The target is an acyl-CoA thioester hydrolase from Actinomycetes.

Target sequence: MAEEFRTRVGVRGYELDTQGHLNGTVYHQYGEHARWECLRAAGISVDALLATGVGPVTLESTIRYHRELRGGDEVDVSCSFVWGSGKTFRVEQEFRRPDGELIAEISSTGGLMDLAERHLVADPAEHWRALATEPAVLNL

Starting minibinder sequence: SILQEIFNRVMAEAKEELELSDDKEEVVETYLIELILEQKKHVGTKAEYKEYLDLIYEFRQYEKAYLKRVAEEEALNN

Co-folded model of the target and the binder:
């Protein structure tokens, strides 16, 4: 089994709430960062993607919190794409300490938006596969 | 097709520039973007869209194979 994509993020002081814990909204920013890093690891150029006139969008996202993070903590954010047969796909992400402790998880539904026509591309997997040099990183 | 003609031209130009440039990755990226921009002007039907994606995929496979060969040749020259 190929190892799931992960990227490490360090919690910074300005990202904390008044109790010294990572602000809940910042988890979504880390999730978005990890999704972009996953696409980059698959060999997808942002400039090439933009040239196609198509951009990724998040249609819904759910986060479940298990533990808090504090300033100076490190967390690994995973990214696993789950493909269906339609115009949407799911992205599953886990936040884990380096020792493996589960901190949080995000489950989201995404699509590829044709930015000019303002509708979802019918087969996002085919579109991603065409642009990726390492499609296996996206489970393609 | 016009998409195939554009592909053939861009591929030939990319191969020629790769012989002249030290920054192989920049060259392939530049021509990938040119391929996308020129071909999308001629995509209107579902069949044309599929051909467009197929030709982009073919260019990406050429790029991957080319850069792998370059890396292997550099390793042998140590």
């Amino acid at each position: 089994m190929a190892e799931e994509f992960r990227t490490r993020v360090g919690v910074r002081g300005y990202e904390l709430d008044t109790q010294g814990h990572l602000n809940g909204t910042v988890y979504h920013q880390y999730g978005e960062h990890a999704r972009w890093e996953c696409l980059r690891a698959a060999g997808i150029s942002v400039d090439a993607l933009l040239a196609t006139g198509v951009g990724p969008v998040t249609l819904e996202s759910t986060i479940r919190y298990h533990r808090e993070l504090r300033g100076g903590d490190e967390v690994d954010v995973s990214c696993s794409f789950v493909w269906g047969s339609g115009k949407t796909f799911r992205v599953e992400q886990e936040f884990r300490r380096p020792d493996g402790e589960l901190i949080a998880e995000i489950s989201s539904t995404g699509g590829l938006m044709d930015l000019a026509e303002r509708h979802l591309v019918a087969d996002p997997a085919e579109h991603w596969r065409a642009l990726a040099t390492e499609p296996a990183v996206l489970n393609l | 097709s016009i998409l195939q003609e554009i592909f053939n031209r861009v591929m030939a130009e990319a191969k020629e520039e790769l012989e002249l440039s030290d920054d192989k990755e920049e060259v392939v990226e530049t021509y990938l973007i040119e391929l996308i921009l020129e071909q999308k002007k001629h995509v209107g039907t579902k069949a044309e869209y599929k051909e467009y994606l197929d030709l982009i995929y073919e260019f990406r496979q050429y790029e991957k194979a080319y850069l792998k060969r370059v890396a292997e040749e550099e390793a042998l020259n140590n």

All structures and binding effects here were predicted from computer models of the interface, not measured.

## Step 1: I2K

The first swap, I2K, replaced an isoleucine in the binder's first helix that had no steady contact with the target. Adding it was predicted to make binding much weaker, and the variant could not be placed on the target with confidence. Lost contacts did not explain this, though the isoleucine may have supported the binder's own fold. The starting design remained the parent sequence, the best so far and the basis for the next swap.

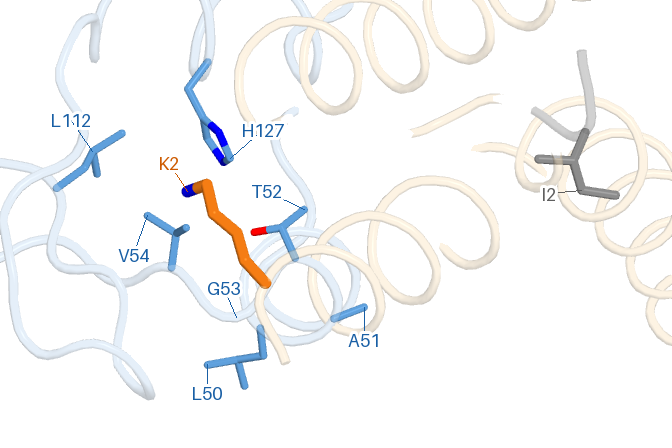
I2K, overlaid on the parent's pose, with the old side chain gray, the new one orange and target residues, including A51, T52 and H127, blue. Only one of the repeated predictions is pictured each time, with dashes for its possible hydrogen bonds; only those that persist from model to model count as bonds in the text.

## Step 2: R60K

In the binder's third helix, R60 hydrogen-bonded to the backbone of target G43 and L131 and rested against L131 and T133. Under R60K, predicted affinity went up. Lysine kept all those contacts, and binder K64 now also packed against target T133. The slimmer side chain may have left its neighbor room to settle. R60K entered the parent sequence.

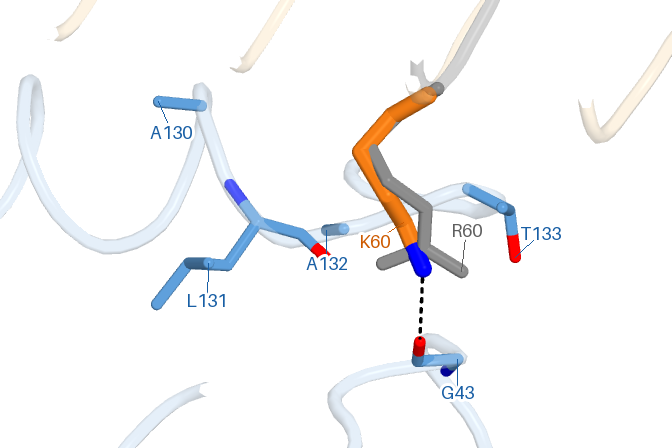
R60K beside target G43, L131 and T133.

## Step 3: L32V/K60E/E63S

Binder L32 lay against target A48, K60 engaged target G43, L131 and T133, and E63 only grazed T133. Following L32V/K60E/E63S, the modelled complex showed greatly impaired binding, with no reliable pose. Glutamate cannot donate hydrogen bonds to backbone carbonyls as lysine can, which made K60E a suspect, but the swaps' effects could not be separated. All were dropped.

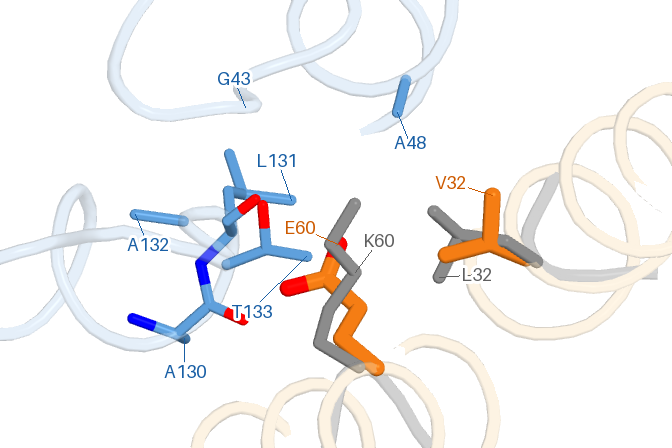
L32V and K60E, overlaid on the parent's pose, near target A48, G43, L131 and T133.

## Step 4: E29S/L32H/K60I

Binder E29 hydrogen-bonded to target S45 while sitting near the like-charged D47. It changed together with L32 and K60, whose contacts were as before. Against the parent sequence, E29S/L32H/K60I lost heavily on predicted affinity and yielded no trustworthy arrangement. Any relief of charge repulsion was perhaps outweighed by disturbing three contact points at once. The parent stayed.

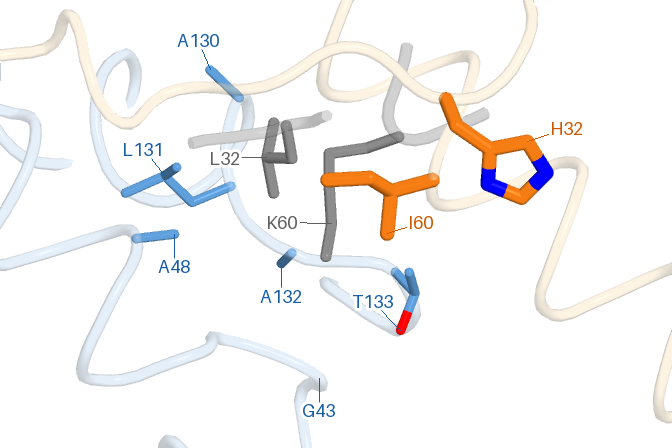
L32H and K60I, overlaid on the parent's pose, near target A48, G43, L131 and T133.

## Step 5: L20K

L20, in the first helix, made no lasting contact with the target. L20K in the binder strengthened predicted binding. The lysine made no lasting contact either, so the interface offered no explanation, although a charged side chain may suit this spot if it faces water. The swap was carried forward.

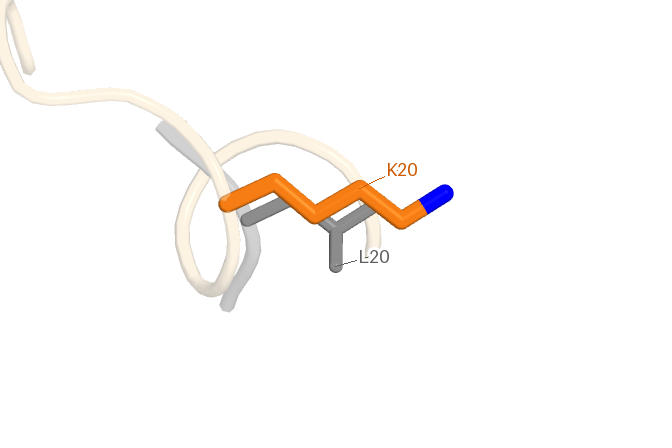
L20K, with no target residue close enough to be drawn.

## Step 6: E48D/Y52F/Y57N

In the binder's third helix, E48 had no steady target partner, Y52 just brushed target T52, and Y57 lay on target R129 and A130. Adding E48D/Y52F/Y57N was expected to make binding tighter.

F52 now packed against target T52, N57 kept only A130, and D48 stayed out of contact. Elsewhere, binder Y49 gained packing on target H127, I56 traded target A130 for L131, and K40 lost its hydrogen bond to the backbone of target A51. Better nonpolar packing may have helped, but no single swap could be credited. All three joined the parent sequence.

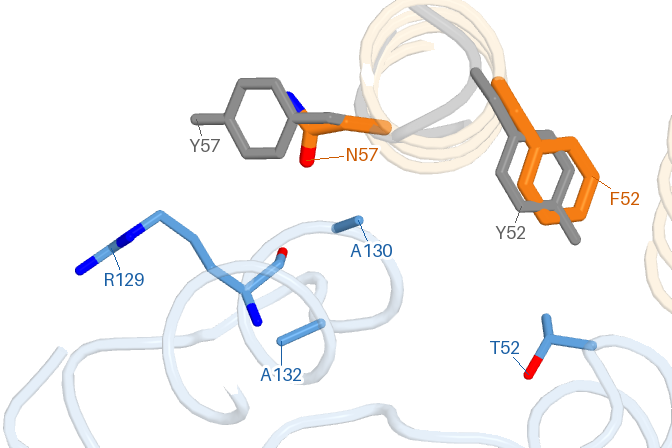
Y52F and Y57N beside target T52, R129 and A130.

## Step 7: I33V/N57Q/E63P

Binder I33 touched target D47, N57 touched A130, and E63 skimmed T133. Under I33V/N57Q/E63P, computed affinity fell sharply.

V33 still reached D47, but Q57 scarcely met R129 and A130, and P63 had no steady contact. Binder K60 shifted its backbone hydrogen bond from target G43 to L131, K64 lost its bond to T133, and I56 left L131, although K40 gained a bond to T52. Proline lacks the amide hydrogen a helix needs and may have distorted this stretch, but it was not tested alone. The set was discarded.

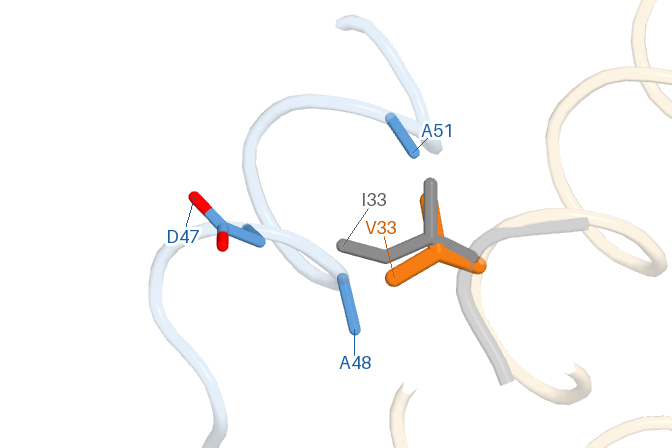
I33V beside target D47, A48 and A51.

## Step 8: H42Y

H42, in the binder's second helix, had no consistent contact with the target. Following H42Y, the complex showed severely impaired binding in the prediction. Tyrosine made no contact either, and binder Y49 lost its packing on target H127. That hinted at an indirect shift but hardly explained so large a loss. Histidine was retained.

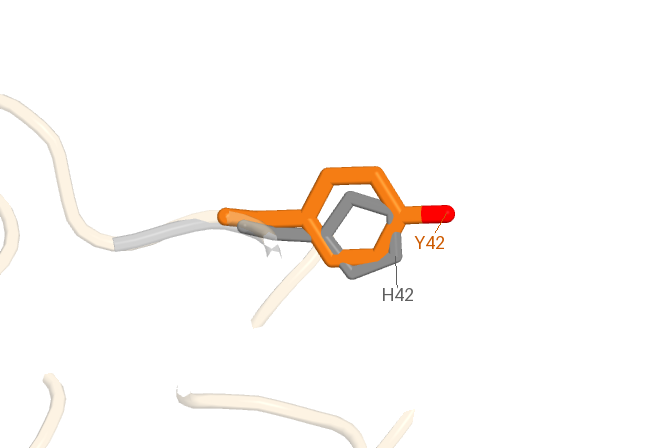
H42Y, with no target residue near enough to appear.

## Step 9: K60I

In the current parent, binder K60 hydrogen-bonded to the backbone of target G43 and packed against L131 and T133. Against that sequence, K60I lost on predicted affinity. Isoleucine preserved the packing but could not make the hydrogen bond, while binder I56 and K64 lost their packing on target L131 and T133, respectively. A nonpolar surface alone seemed insufficient here, and lysine stayed.

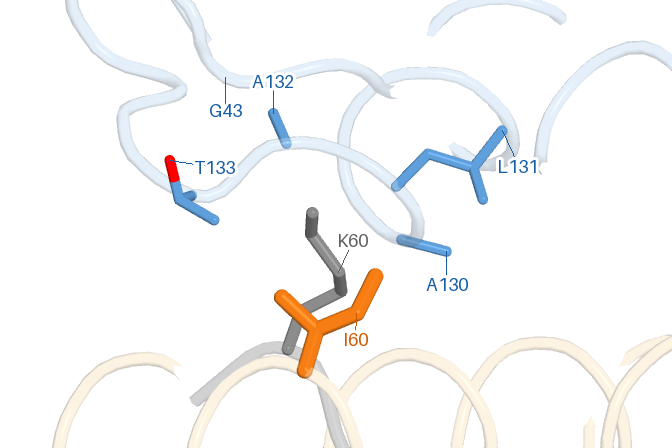
K60I beside target G43, L131 and T133.

## Step 10: F52L

The ring of binder F52 rested on target T52. F52L in the binder weakened modelled binding. Leucine made no steady target contact, and a new hydrogen bond from binder K40 to the T52 backbone did not compensate. The position probably needed phenylalanine's reach, so F52 was kept.

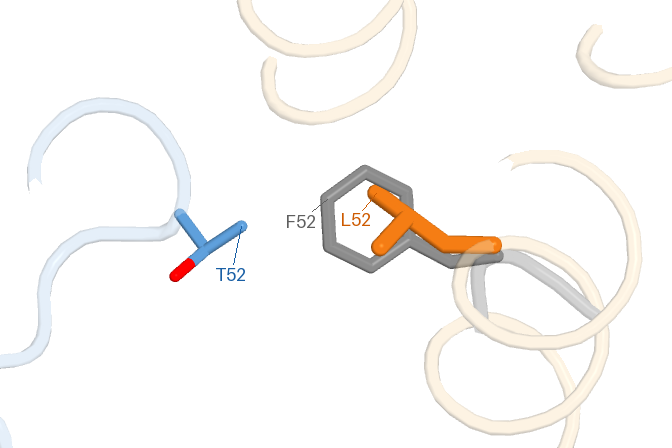
F52L beside target T52.

## Step 11: N57Y

N57Y restored the original residue where the binder's asparagine touched target A130. Adding it was predicted to make binding about the same. Tyrosine also lay against A130, and binder I56 regained contact there. Since either residue served, Y57N was probably not the main source of the gain in step 6. The parent kept N57.

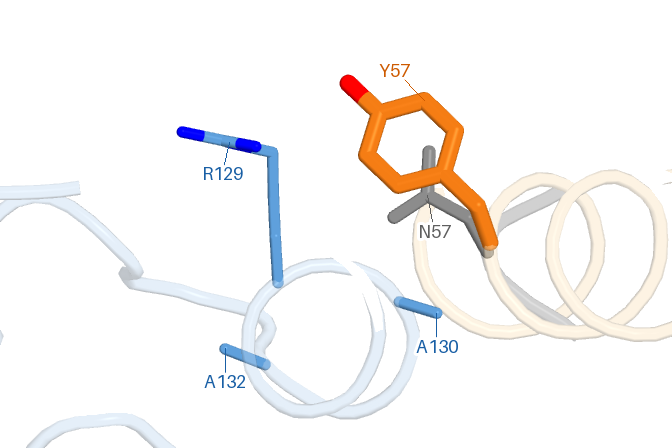
N57Y beside target R129, A130 and A132.

## Step 12: L53Y

Binder L53 nestled against target E126, H127 and A130. Under L53Y, predicted affinity dropped steeply.

Tyrosine kept all three contacts and added a hydrogen bond to H127, but binder Y49 lost both its bond and its packing with that histidine. Binder K40 also exchanged packing on target T52 for a backbone hydrogen bond. The larger ring probably displaced Y49, showing how a new contact can cost a better one. Leucine stayed.

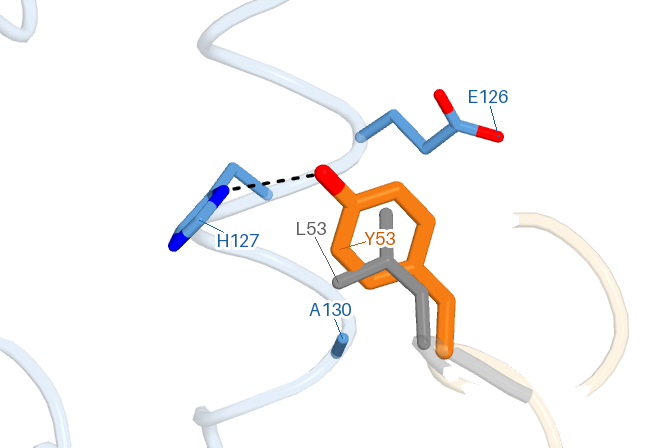
L53Y beside target E126, H127 and A130.

## Step 13: I36T/L53F/N57S

Binder I36 covered target A48, A51 and T52, while L53 met E126, H127 and A130, and N57 met A130. Following I36T/L53F/N57S, the computed complex showed far poorer binding and no dependable pose. Threonine may have been too small and polar for its patch, and phenylalanine too bulky, like the tyrosine before it. Neither explanation was isolated, and none of the swaps was kept.

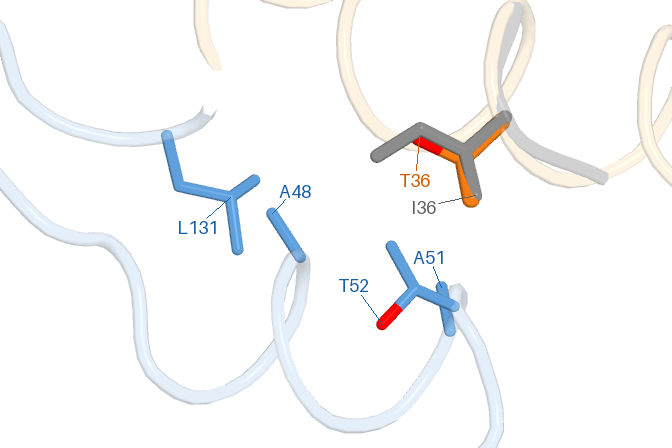
I36T, overlaid on the parent's pose, near target A48, A51 and T52.

## Step 14: I36R

I36R changed only the binder isoleucine that spanned target A48, A51 and T52. Against the parent sequence, the variant lost badly on predicted affinity, and its position on the target was uncertain. Alanines and a threonine offer little to a buried charge, so the patch likely favored a compact hydrophobic partner. I36 remained.

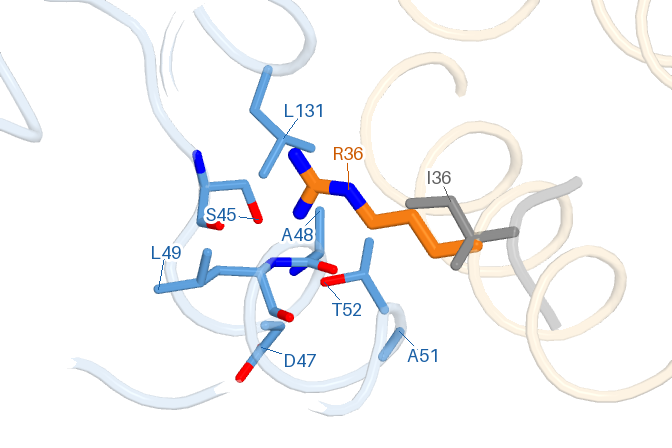
I36R, overlaid on the parent's pose, near target D47, A48, A51 and T52.

## Step 15: K40R

Binder K40 leaned on target T52. K40R in the binder left predicted binding essentially as it was. Arginine kept the packing and added a hydrogen bond to the backbone of target A51, perhaps worth little if water could satisfy the same groups. The parent was unchanged.

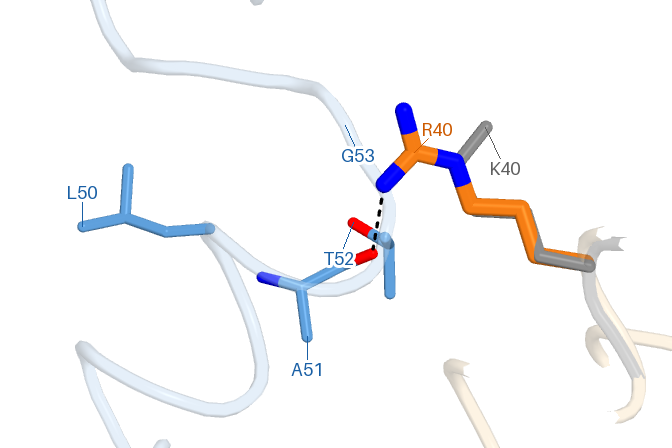
K40R beside target A51 and T52.

## Step 16: K60R

K60R returned arginine to the binder position that bonded to target G43 and packed against L131 and T133. Adding it was expected to make binding weaker, in agreement with step 2.

Arginine kept those contacts and added a bond to the L131 backbone, but binder L32 lost its packing on target A48 and K64 its packing on T133. That K64 contact vanished with isoleucine too, suggesting that lysine best accommodated its neighbor. K60 stayed.

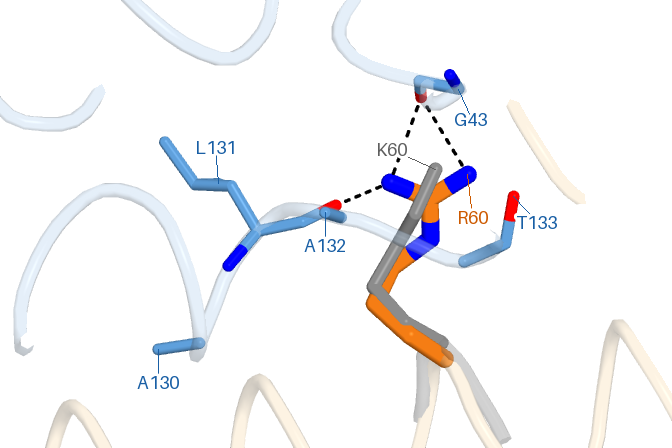
K60R beside target G43, L131 and T133.

## Step 17: L32F

Binder L32 sat against target A48. Under L32F, predicted affinity held roughly steady. The ring reached target L131 as well as A48, while binder K40 gained a bond to the target T52 backbone and I56 touched A130. There seemed to be room for a larger hydrophobic group but no clear benefit, so leucine was retained.

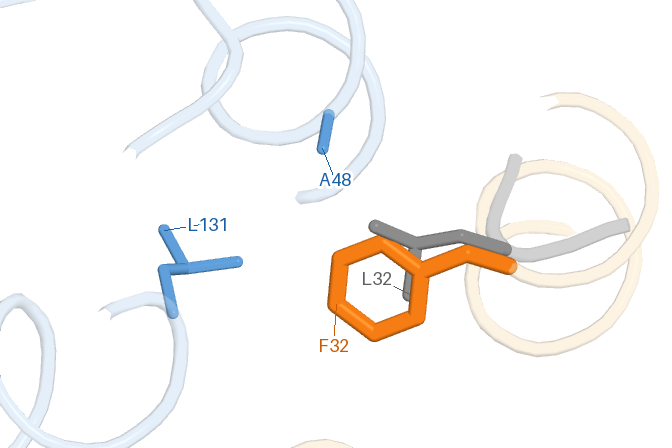
L32F beside target A48 and L131.

## What the target wants

The best design carried L20K/E48D/Y52F/Y57N/R60K. It was predicted to bind far better than the starting design, with a confidently modelled interface.

Final sequence: SILQEIFNRVMAEAKEELEKSDDKEEVVETYLIELILEQKKHVGTKADYKEFLDLINEFKQYEKAYLKRVAEEEALNN

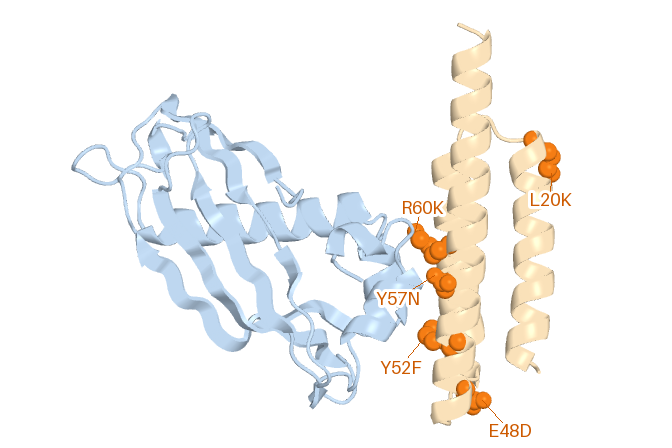
The final complex, with the target pale blue, the binder pale orange and side chains that differ from the start as orange spheres.

The predictions favored nonpolar packing from the binder's second helix onto target A48, A51 and T52, with isoleucine at 36 flanked by L32, I33 and L37. Position 32 also accepted phenylalanine, and 40 took lysine or arginine. Binder E29 bonded to target S45.

On the third helix, they favored phenylalanine over leucine at 52 to reach target T52, and leucine at 53, leaving Y49 access to target H127. Position 57 tolerated asparagine or tyrosine. Lysine suited 60 better than arginine or isoleucine, bonding to target G43 and packing beside I56 on L131. Binder K50 and K64 formed salt bridges with target E126 and E134, though neither was varied.

The predictions argued against arginine at 36, tyrosine at 53 and, less certainly, proline at 63. Away from the interface, they favored keeping I2 and H42 and placing lysine at 20. Extra hydrogen bonds alone did not improve predicted binding, and preserving the neighbors' packing appeared to matter more.